Scientist: Which surface of the target does this binder cover?

Colleague: A patch of leucine, isoleucine and methionine side chains, bordered by polar and charged ones, on a PTS EIIA type-2 domain-containing protein from Bacillales. The 63-residue minibinder lays two helices across it. Every structure and binding outcome here is computed, not measured.

Scientist: The target sequence is: MLKQFVHDNLVFLDKEYKDFEDVLSHVMKTLINENYAEKDFEEALLIREKEFPTGLQLDGYAVAIPHGGSQYVKQDFISMVTLKNPIFMNRMDNPEESLAIDILFIIGFGKSDTHLQCLKQLMGLIQDPKVIEDLRKGTSIMSVL

The starting binder, our current lead, is: SLSAKEIPRILLKLLAMASRQYERVRRRRKSEEDEEEEEELKEIIRLLIIAYILVSIYFEDED

Co-folded model of the target and the binder:
């Protein structure tokens, strides 16, 4: 279930980061310090996002769901980042299109488990504009679970 | 069997097709049939994204 993988120390609200590389570098500090992921997870996600972008265009808003680096994941996690000013990331189903992203869900899942129900819950939240509006106002994902 | 990169790319193509159809239905009108089709397409899109993530996890380091 989604609540098992979302933790208070992996929620980053109302941040001012310049781009995805900047977002990820700050999240990595906690991921390493709290033993969620190895250092190489950072480069793995940067490389994957470039080849397989994760921006999602929804009805009037966009989110990103960066994922990958499964071999470097020590503990399965989902990290939420909300931004005061959006960054630009490419669209998953049309990589030539750039989207303004102000909410990211960074997913670190290892190969040992299936996470179907967790991903179903996450996608349900992403597709719910009322939930997304609350998150954009600075509400933690922990408060809506 | 399909290569590690072919399956994710097929899923992305299907996602693009479903997303375009969803946008057309959403803009067309607000009949009950259109609302039902809209909700079905949202579910299909959700499942395609989930499948894409799961396949990516299992095939990430192949090749």
């Amino acid at each position: 279930m989604l609540k098992q993988f979302v933790h208070d120390n992996l929620v980053f609200l109302d941040k001012e980061y310049k781009d995805f590389e900047d977002v990820l570098s700050h999240v990595m500090k906690t991921l390493i310090n709290e033993n969620y992921a190895e250092k190489d997870f950072e480069e793995a996600l940067l490389i994957r996002e470039k080849e397989f972008p994760t921006g999602l265009q929804l009805d009037g808003y966009a989110v990103a769901i960066p994922h990958g680096g499964s071999q470097y994941v020590k503990q399965d996690f989902i990290s939420m980042v909300t931004l005061k000013n959006p960054i630009f990331m490419n669209r998953m189903d049309n990589p030539e299109e750039s989207l303004a992203i102000d909410i990211l869900f960074i997913i670190g899942f290892g190969k040992s488990d299936t996470h179907l129900q967790c991903l179903k819950q996450l996608m349900g939240l992403i597709q719910d504009p009322k939930v997304i509006e609350d998150l954009r106002k600075g509400t933690s994902i922990m408060s809506v679970l | 069997s399909l290569s590690a990169k072919e399956i994710p790319r097929i899923l992305l193509k299907l996602l693009a097709m479903a997303s375009r159809q969803y946008e057309r239905v959403r803009r067309r009108r607000k009949s009950e049939e259109d609302e039902e089709e809209e909700e079905e397409l949202k579910e299909i899109i959700r499942l395609l994204i989930i499948a894409y993530i799961l396949v990516s996890i299992y095939f990430e380091d192949e090749d």

Is its p.Ala16Leu + p.Tyr52Glu + p.Ile53Tyr mutant a poorer binder?

Colleague: Yes, far poorer in the prediction. Binder Tyr52 hydrogen-bonds to target Arg48 and lies against His67 and Met92, whereas glutamate hardly reaches the surface. Binder Tyr53 trades target Ile65 for Ile107, and position 16 keeps target Asp93. Replacing an interface ring with a charge may be costly, though no swap is isolated.

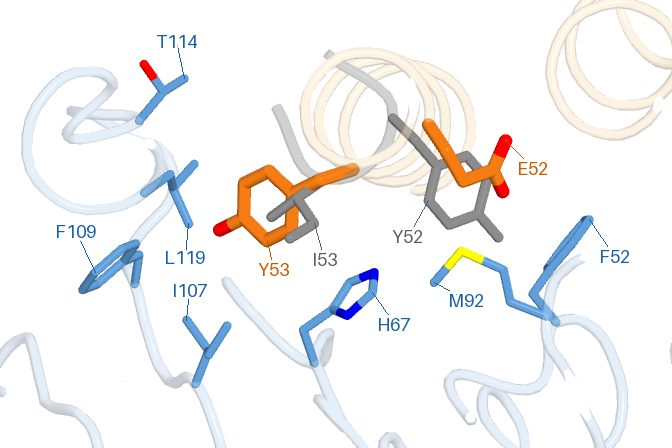
Binder swaps p.Ile53Tyr + p.Tyr52Glu near target His67, Met92 and Ile107, with old side chains gray, new ones orange and target residues blue. Throughout, dashed lines are the polar contacts of just the one model drawn; only those that persist from model to model count as bonds in the text.

Scientist: What is the net effect of p.Lys42Val + p.Tyr52Arg + p.Ser56Asn?

Colleague: A large predicted loss in binding. No reliable pose emerges, so the new contacts are unknown. Binder Tyr52 and Ser56 both hydrogen-bond to target Arg48 in the current lead, and another arginine nearby might be repelled.

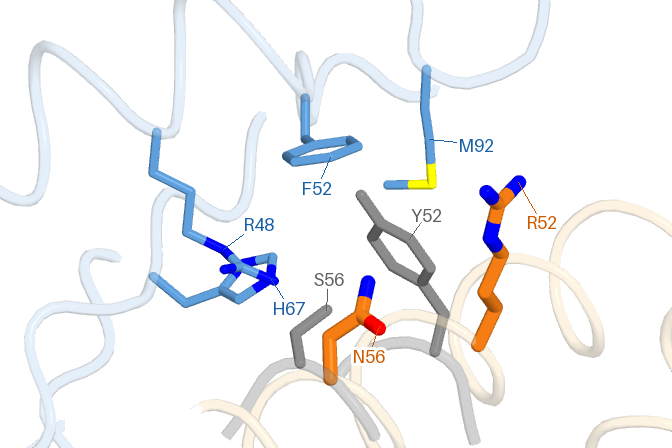
Swaps p.Tyr52Arg + p.Ser56Asn with target Arg48, His67 and Met92.

Scientist: Does p.Arg26His + p.Ile45His + p.Asp61Tyr loosen the binder's hold?

Colleague: Yes, the modelled hold is reduced. The binder loses salt bridges from Arg26 to target Asp59 and from Asp61 to target Lys111. Its new loop tyrosine hydrogen-bonds to the target backbone at Ser70 and Gln71, apparently without compensating. Binder position 45 stays marginal.

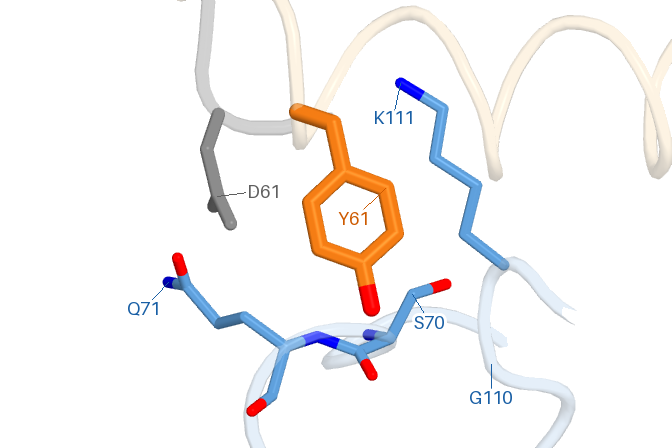
Swap p.Asp61Tyr near target Ser70, Gln71 and Lys111, with the old binder laid onto the new pose.

Scientist: Is p.Leu15Tyr + p.Arg46Lys + p.Ile53Ala likely to make it stickier?

Colleague: No, it is predicted to be much less sticky. Binder Ile53, on the second helix, nestles against target Ile65, His67 and Leu119, where alanine probably leaves a gap. Binder Lys46 also lacks arginine's hydrogen bond to target Gln127, while position 15 keeps its partners.

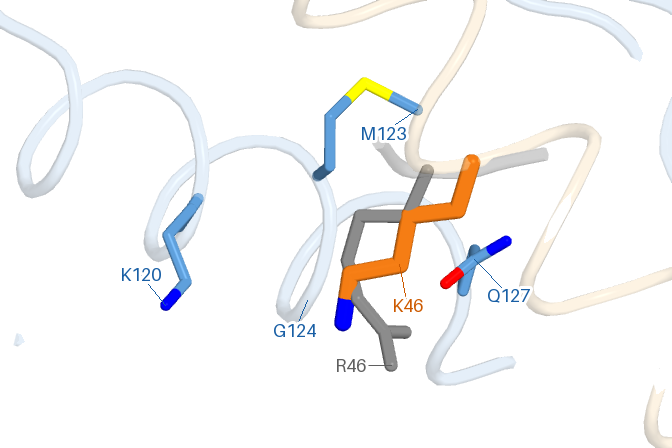
Swap p.Arg46Lys beside target Met123 and Gln127.

Scientist: Does p.Lys42Arg + p.Arg46Ser + p.Ile53Leu give a poorer binder?

Colleague: No, an equivalent one by prediction, so the current lead stays. Binder Leu53 keeps isoleucine's partners, suggesting that similar aliphatic bulk suffices. Binder positions 42 and 46 lose their hydrogen bonds to target Gln127, though gains elsewhere, including a salt bridge from binder Glu23 to target Arg91, may offset that.

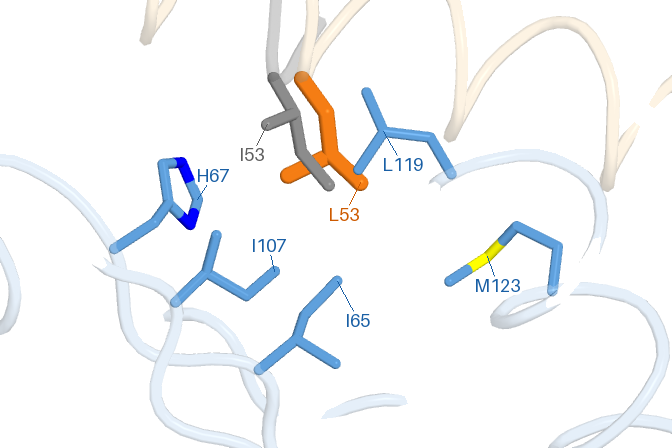
Swap p.Ile53Leu among target Ile65, His67 and Leu119.

Scientist: What does p.Arg46His + p.Ile49Tyr + p.Ser56Ala do on balance?

Colleague: It brings a large computed loss in binding. Binder Ala56 has no hydroxyl to offer target Arg48. Binder Tyr49 keeps target Leu56 and Met123 and adds Met92, but its bulk may disturb neighbouring contacts. Binder His46 preserves the hydrogen bond to target Gln127.

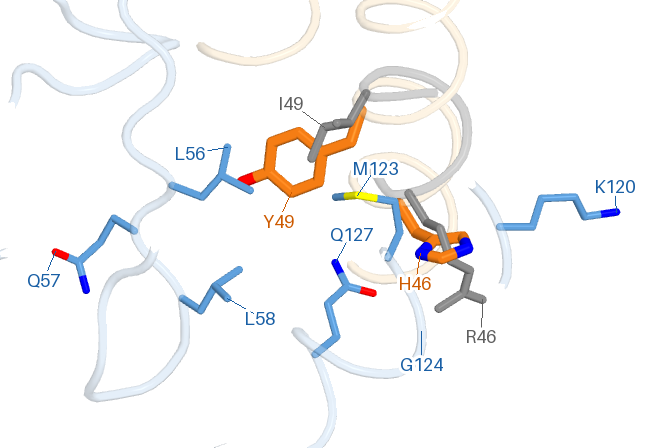
Swaps p.Ile49Tyr + p.Arg46His near target Leu56, Met123 and Gln127.

Scientist: Does p.Ala16Arg + p.Lys42Ser + p.Ile57Gln weaken the hold?

Colleague: No, the predicted hold is about the same, and the swaps are not kept. Binder Gln57 exchanges packing against target Phe109 and Lys111 for hydrogen bonds to the backbone of Phe109 and Gly110. Binder Ser42 still bonds to target Gln127 through its backbone, and position 16 still meets target Asp93.

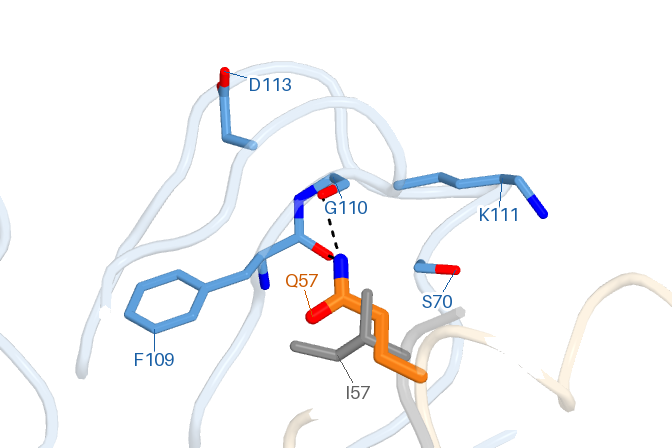
Swap p.Ile57Gln beside target Phe109, Gly110 and Lys111.

Scientist: Should p.Glu60Pro + p.Asp61Gly make the binder stickier?

Colleague: No, expect little change, so the current lead stands. The binder's loop gives up hydrogen bonds to target Gly69 and Ser70 and its salt bridge to Lys111. Such polar contacts compete with water and may be worth little here.

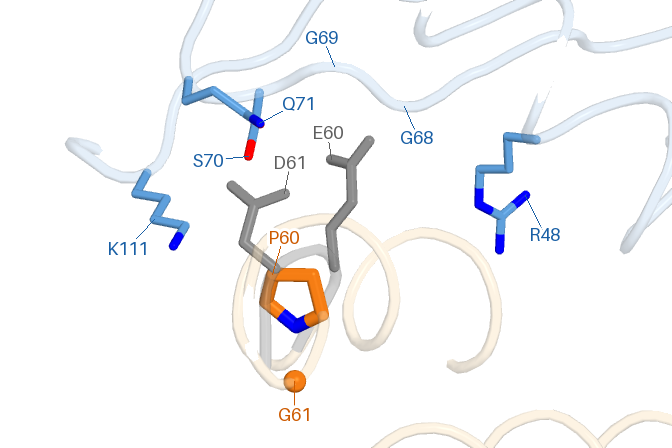
Swaps p.Glu60Pro + p.Asp61Gly near target Gly69, Ser70 and Lys111.

Scientist: Is the p.Leu12Phe + p.Tyr22Phe + p.Ile50Leu mutant a poorer binder?

Colleague: Yes, far poorer as modelled. Lacking the hydroxyl, binder Phe22 loses target Asp59. Binder Phe12 gains target Phe52, but nearby binder Arg9 loses both that ring and its salt bridge to target Glu51. Binder Leu50 shifts from target Met123 toward Leu116. Together these may unseat the helices.

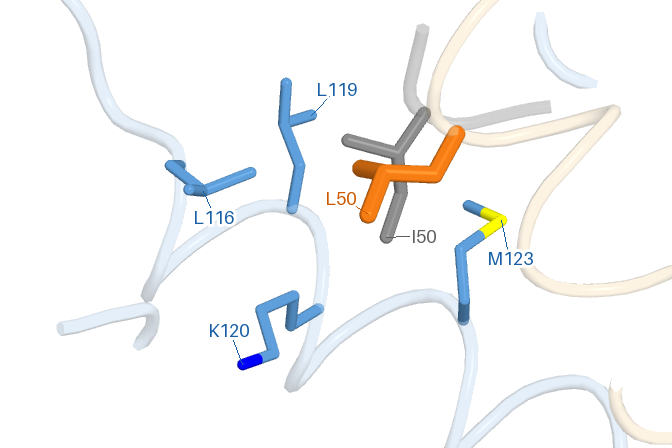
Swap p.Ile50Leu among target Leu116, Leu119 and Met123.

Scientist: What is the net result of p.Leu12Tyr + p.Ile50Phe + p.Asp61Glu?

Colleague: A large loss in predicted binding, with no trustworthy pose to explain it. Binder Leu12 normally rests against target Met92, and binder Ile50 against target Leu119, Lys120 and Met123. Aromatic rings may be too bulky there.

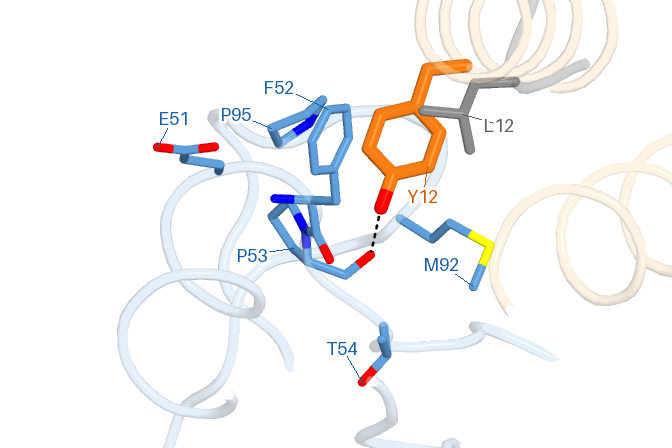
Swap p.Leu12Tyr with target Glu51, Phe52 and Met92.

Scientist: Does p.Pro8Leu + p.Glu60Pro reduce the hold?

Colleague: No, the predicted hold becomes firmer, and this mutant becomes the current lead. Binder Pro8 has no lasting contact, whereas leucine reaches target Phe52 and generally suits a helix better. Binder Pro60 replaces glutamate's hydrogen bonds with packing against target Lys111. Since Pro60 also appears in an earlier neutral mutant, Leu8 is a plausible contributor, but it is never tested alone.

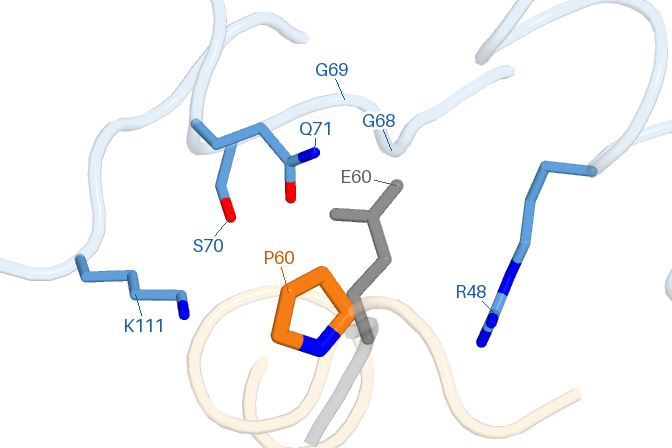
Swap p.Glu60Pro near target Ser70, Gln71 and Lys111.

Scientist: Is adding p.Leu12Ala + p.Tyr52Phe likely to make it stickier?

Colleague: No, predicted stickiness is about unchanged, and neither is kept. Binder Phe52 retains target Phe52, His67 and Met92. The tyrosine already lacks its bond to target Arg48 in this lead, so its hydroxyl looks dispensable. Binder Ala12 only grazes target Met92.

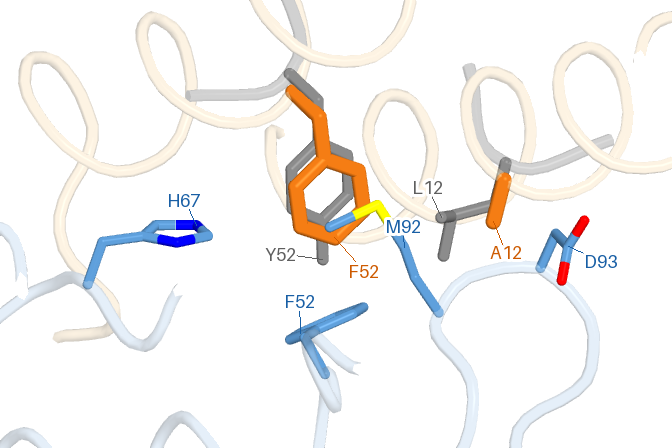
Swaps p.Tyr52Phe + p.Leu12Ala near target Phe52, His67 and Met92.

Scientist: Does p.Leu15Met + p.Glu23Trp make a poorer binder?

Colleague: No, a computationally equivalent one, so the current lead remains. Binder Met15 keeps target Met92 but loses Asp93. Binder Trp23 exchanges a salt bridge with target Arg91 for contact with Leu58 and Asp59, perhaps an even trade.

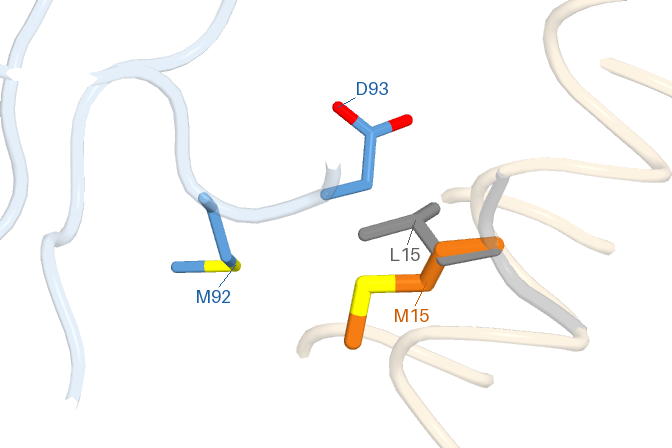
Swap p.Leu15Met beside target Met92 and Asp93.

Scientist: What is the net effect of p.Ala4Pro + p.Tyr52Phe + p.Tyr58Ala?

Colleague: A predicted gain in binding, and all three join the current lead. The contacts do not explain it well. Binder position 4 has no stable contact either way, position 52 keeps its partners, and position 58 loses target Lys111 and Asp113. Elsewhere, binder Pro60 picks up target Gln71.

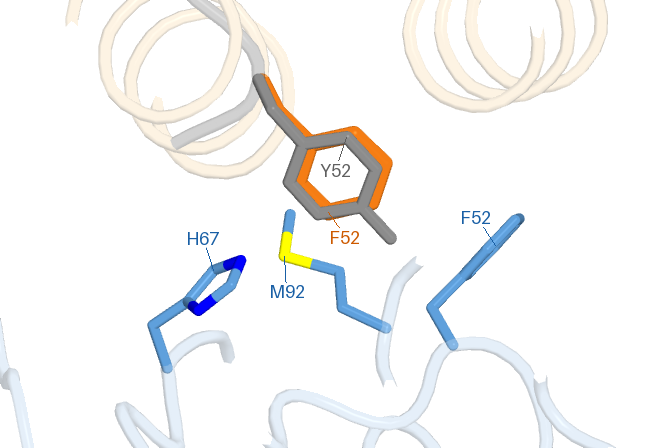
Swap p.Tyr52Phe among target Phe52, His67 and Met92.

Scientist: Does p.Ala16Gly + p.Ile49Val lessen the hold?

Colleague: No, the modelled hold is essentially unaffected, and the current lead stays. Binder Val49 loses target Leu56 but retains Met123, so a slightly smaller aliphatic residue seems tolerable. Binder position 16 only brushes target Asp93 before and after.

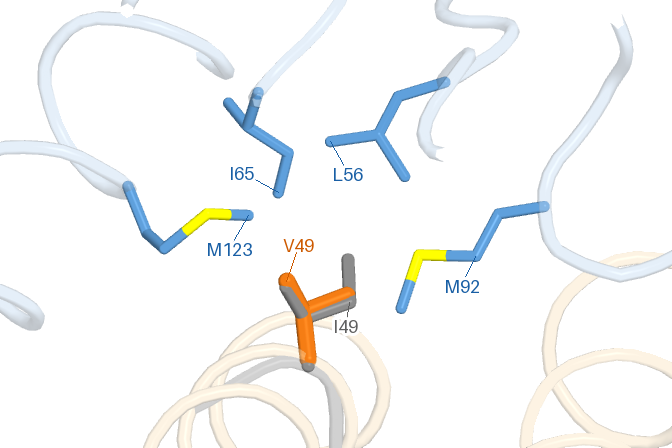
Swap p.Ile49Val near target Leu56 and Met123.

Scientist: Is p.Ser19Asp + p.Lys42His + p.Ile49Trp likely to be stickier?

Colleague: No, far less sticky by prediction, and the binder docks differently. Its residue 19 moves from target Asp93 to Arg48, residue 42 from target Gln127 to Glu51 and Phe52, and residue 49 from target Leu56 and Met123 to His67 and Met92. Repulsion between aspartates and tryptophan's bulk could each disfavor the original pose.

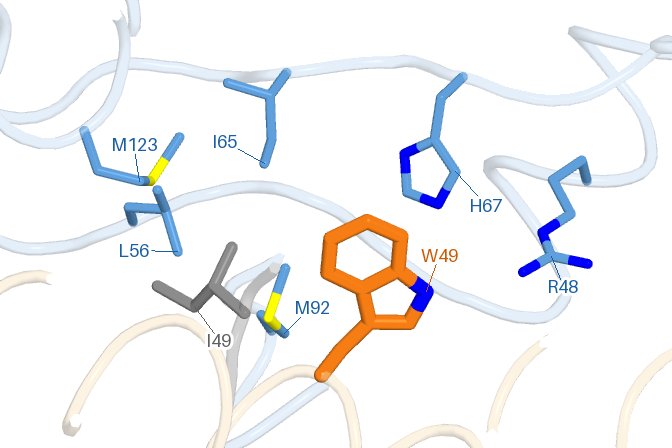
Swap p.Ile49Trp with target Leu56, His67, Met92 and Met123.

Scientist: Which design comes out best overall?

Colleague: The one carrying p.Ala4Pro + p.Pro8Leu + p.Tyr52Phe + p.Tyr58Ala + p.Glu60Pro. It is predicted to bind better than the start, with a confidently modelled interface.

Its sequence is: SLSPKEILRILLKLLAMASRQYERVRRRRKSEEDEEEEEELKEIIRLLIIAFILVSIAFPDED

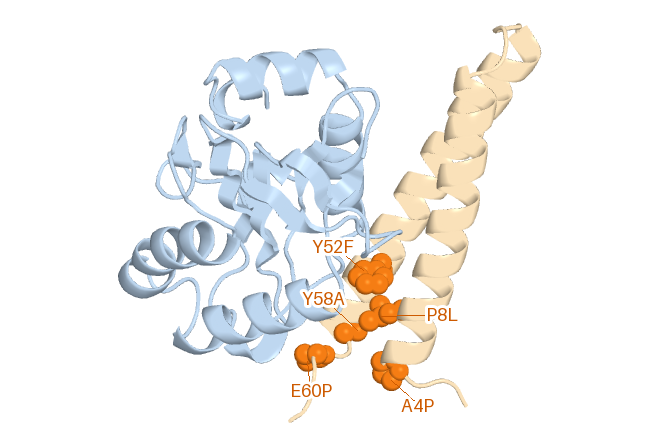
The whole final complex, with the target pale blue, the binder pale orange and side chains differing from the start as orange spheres.

Scientist: So what does this target want from a binder?

Colleague: The predictions favor medium-sized aliphatic residues at binder positions 49, 50 and 53, covering target Leu56, Leu119 and Met123. They favor an aromatic ring at binder position 52, against target His67 and Met92, and the best design adds Leu8 against target Phe52. Around that core, it keeps binder Arg9 paired with target Glu51, binder Tyr22 and Arg26 with target Asp59, and binder Ser56 with target Arg48. Binder positions 23 and 57 appear more forgiving.

They disfavor mutants with a charge at binder position 52, alanine at 53, aspartate at 19, or aromatic rings at 12, 49, 50 or 53. Because the swaps always come in groups, each of these preferences is an inference.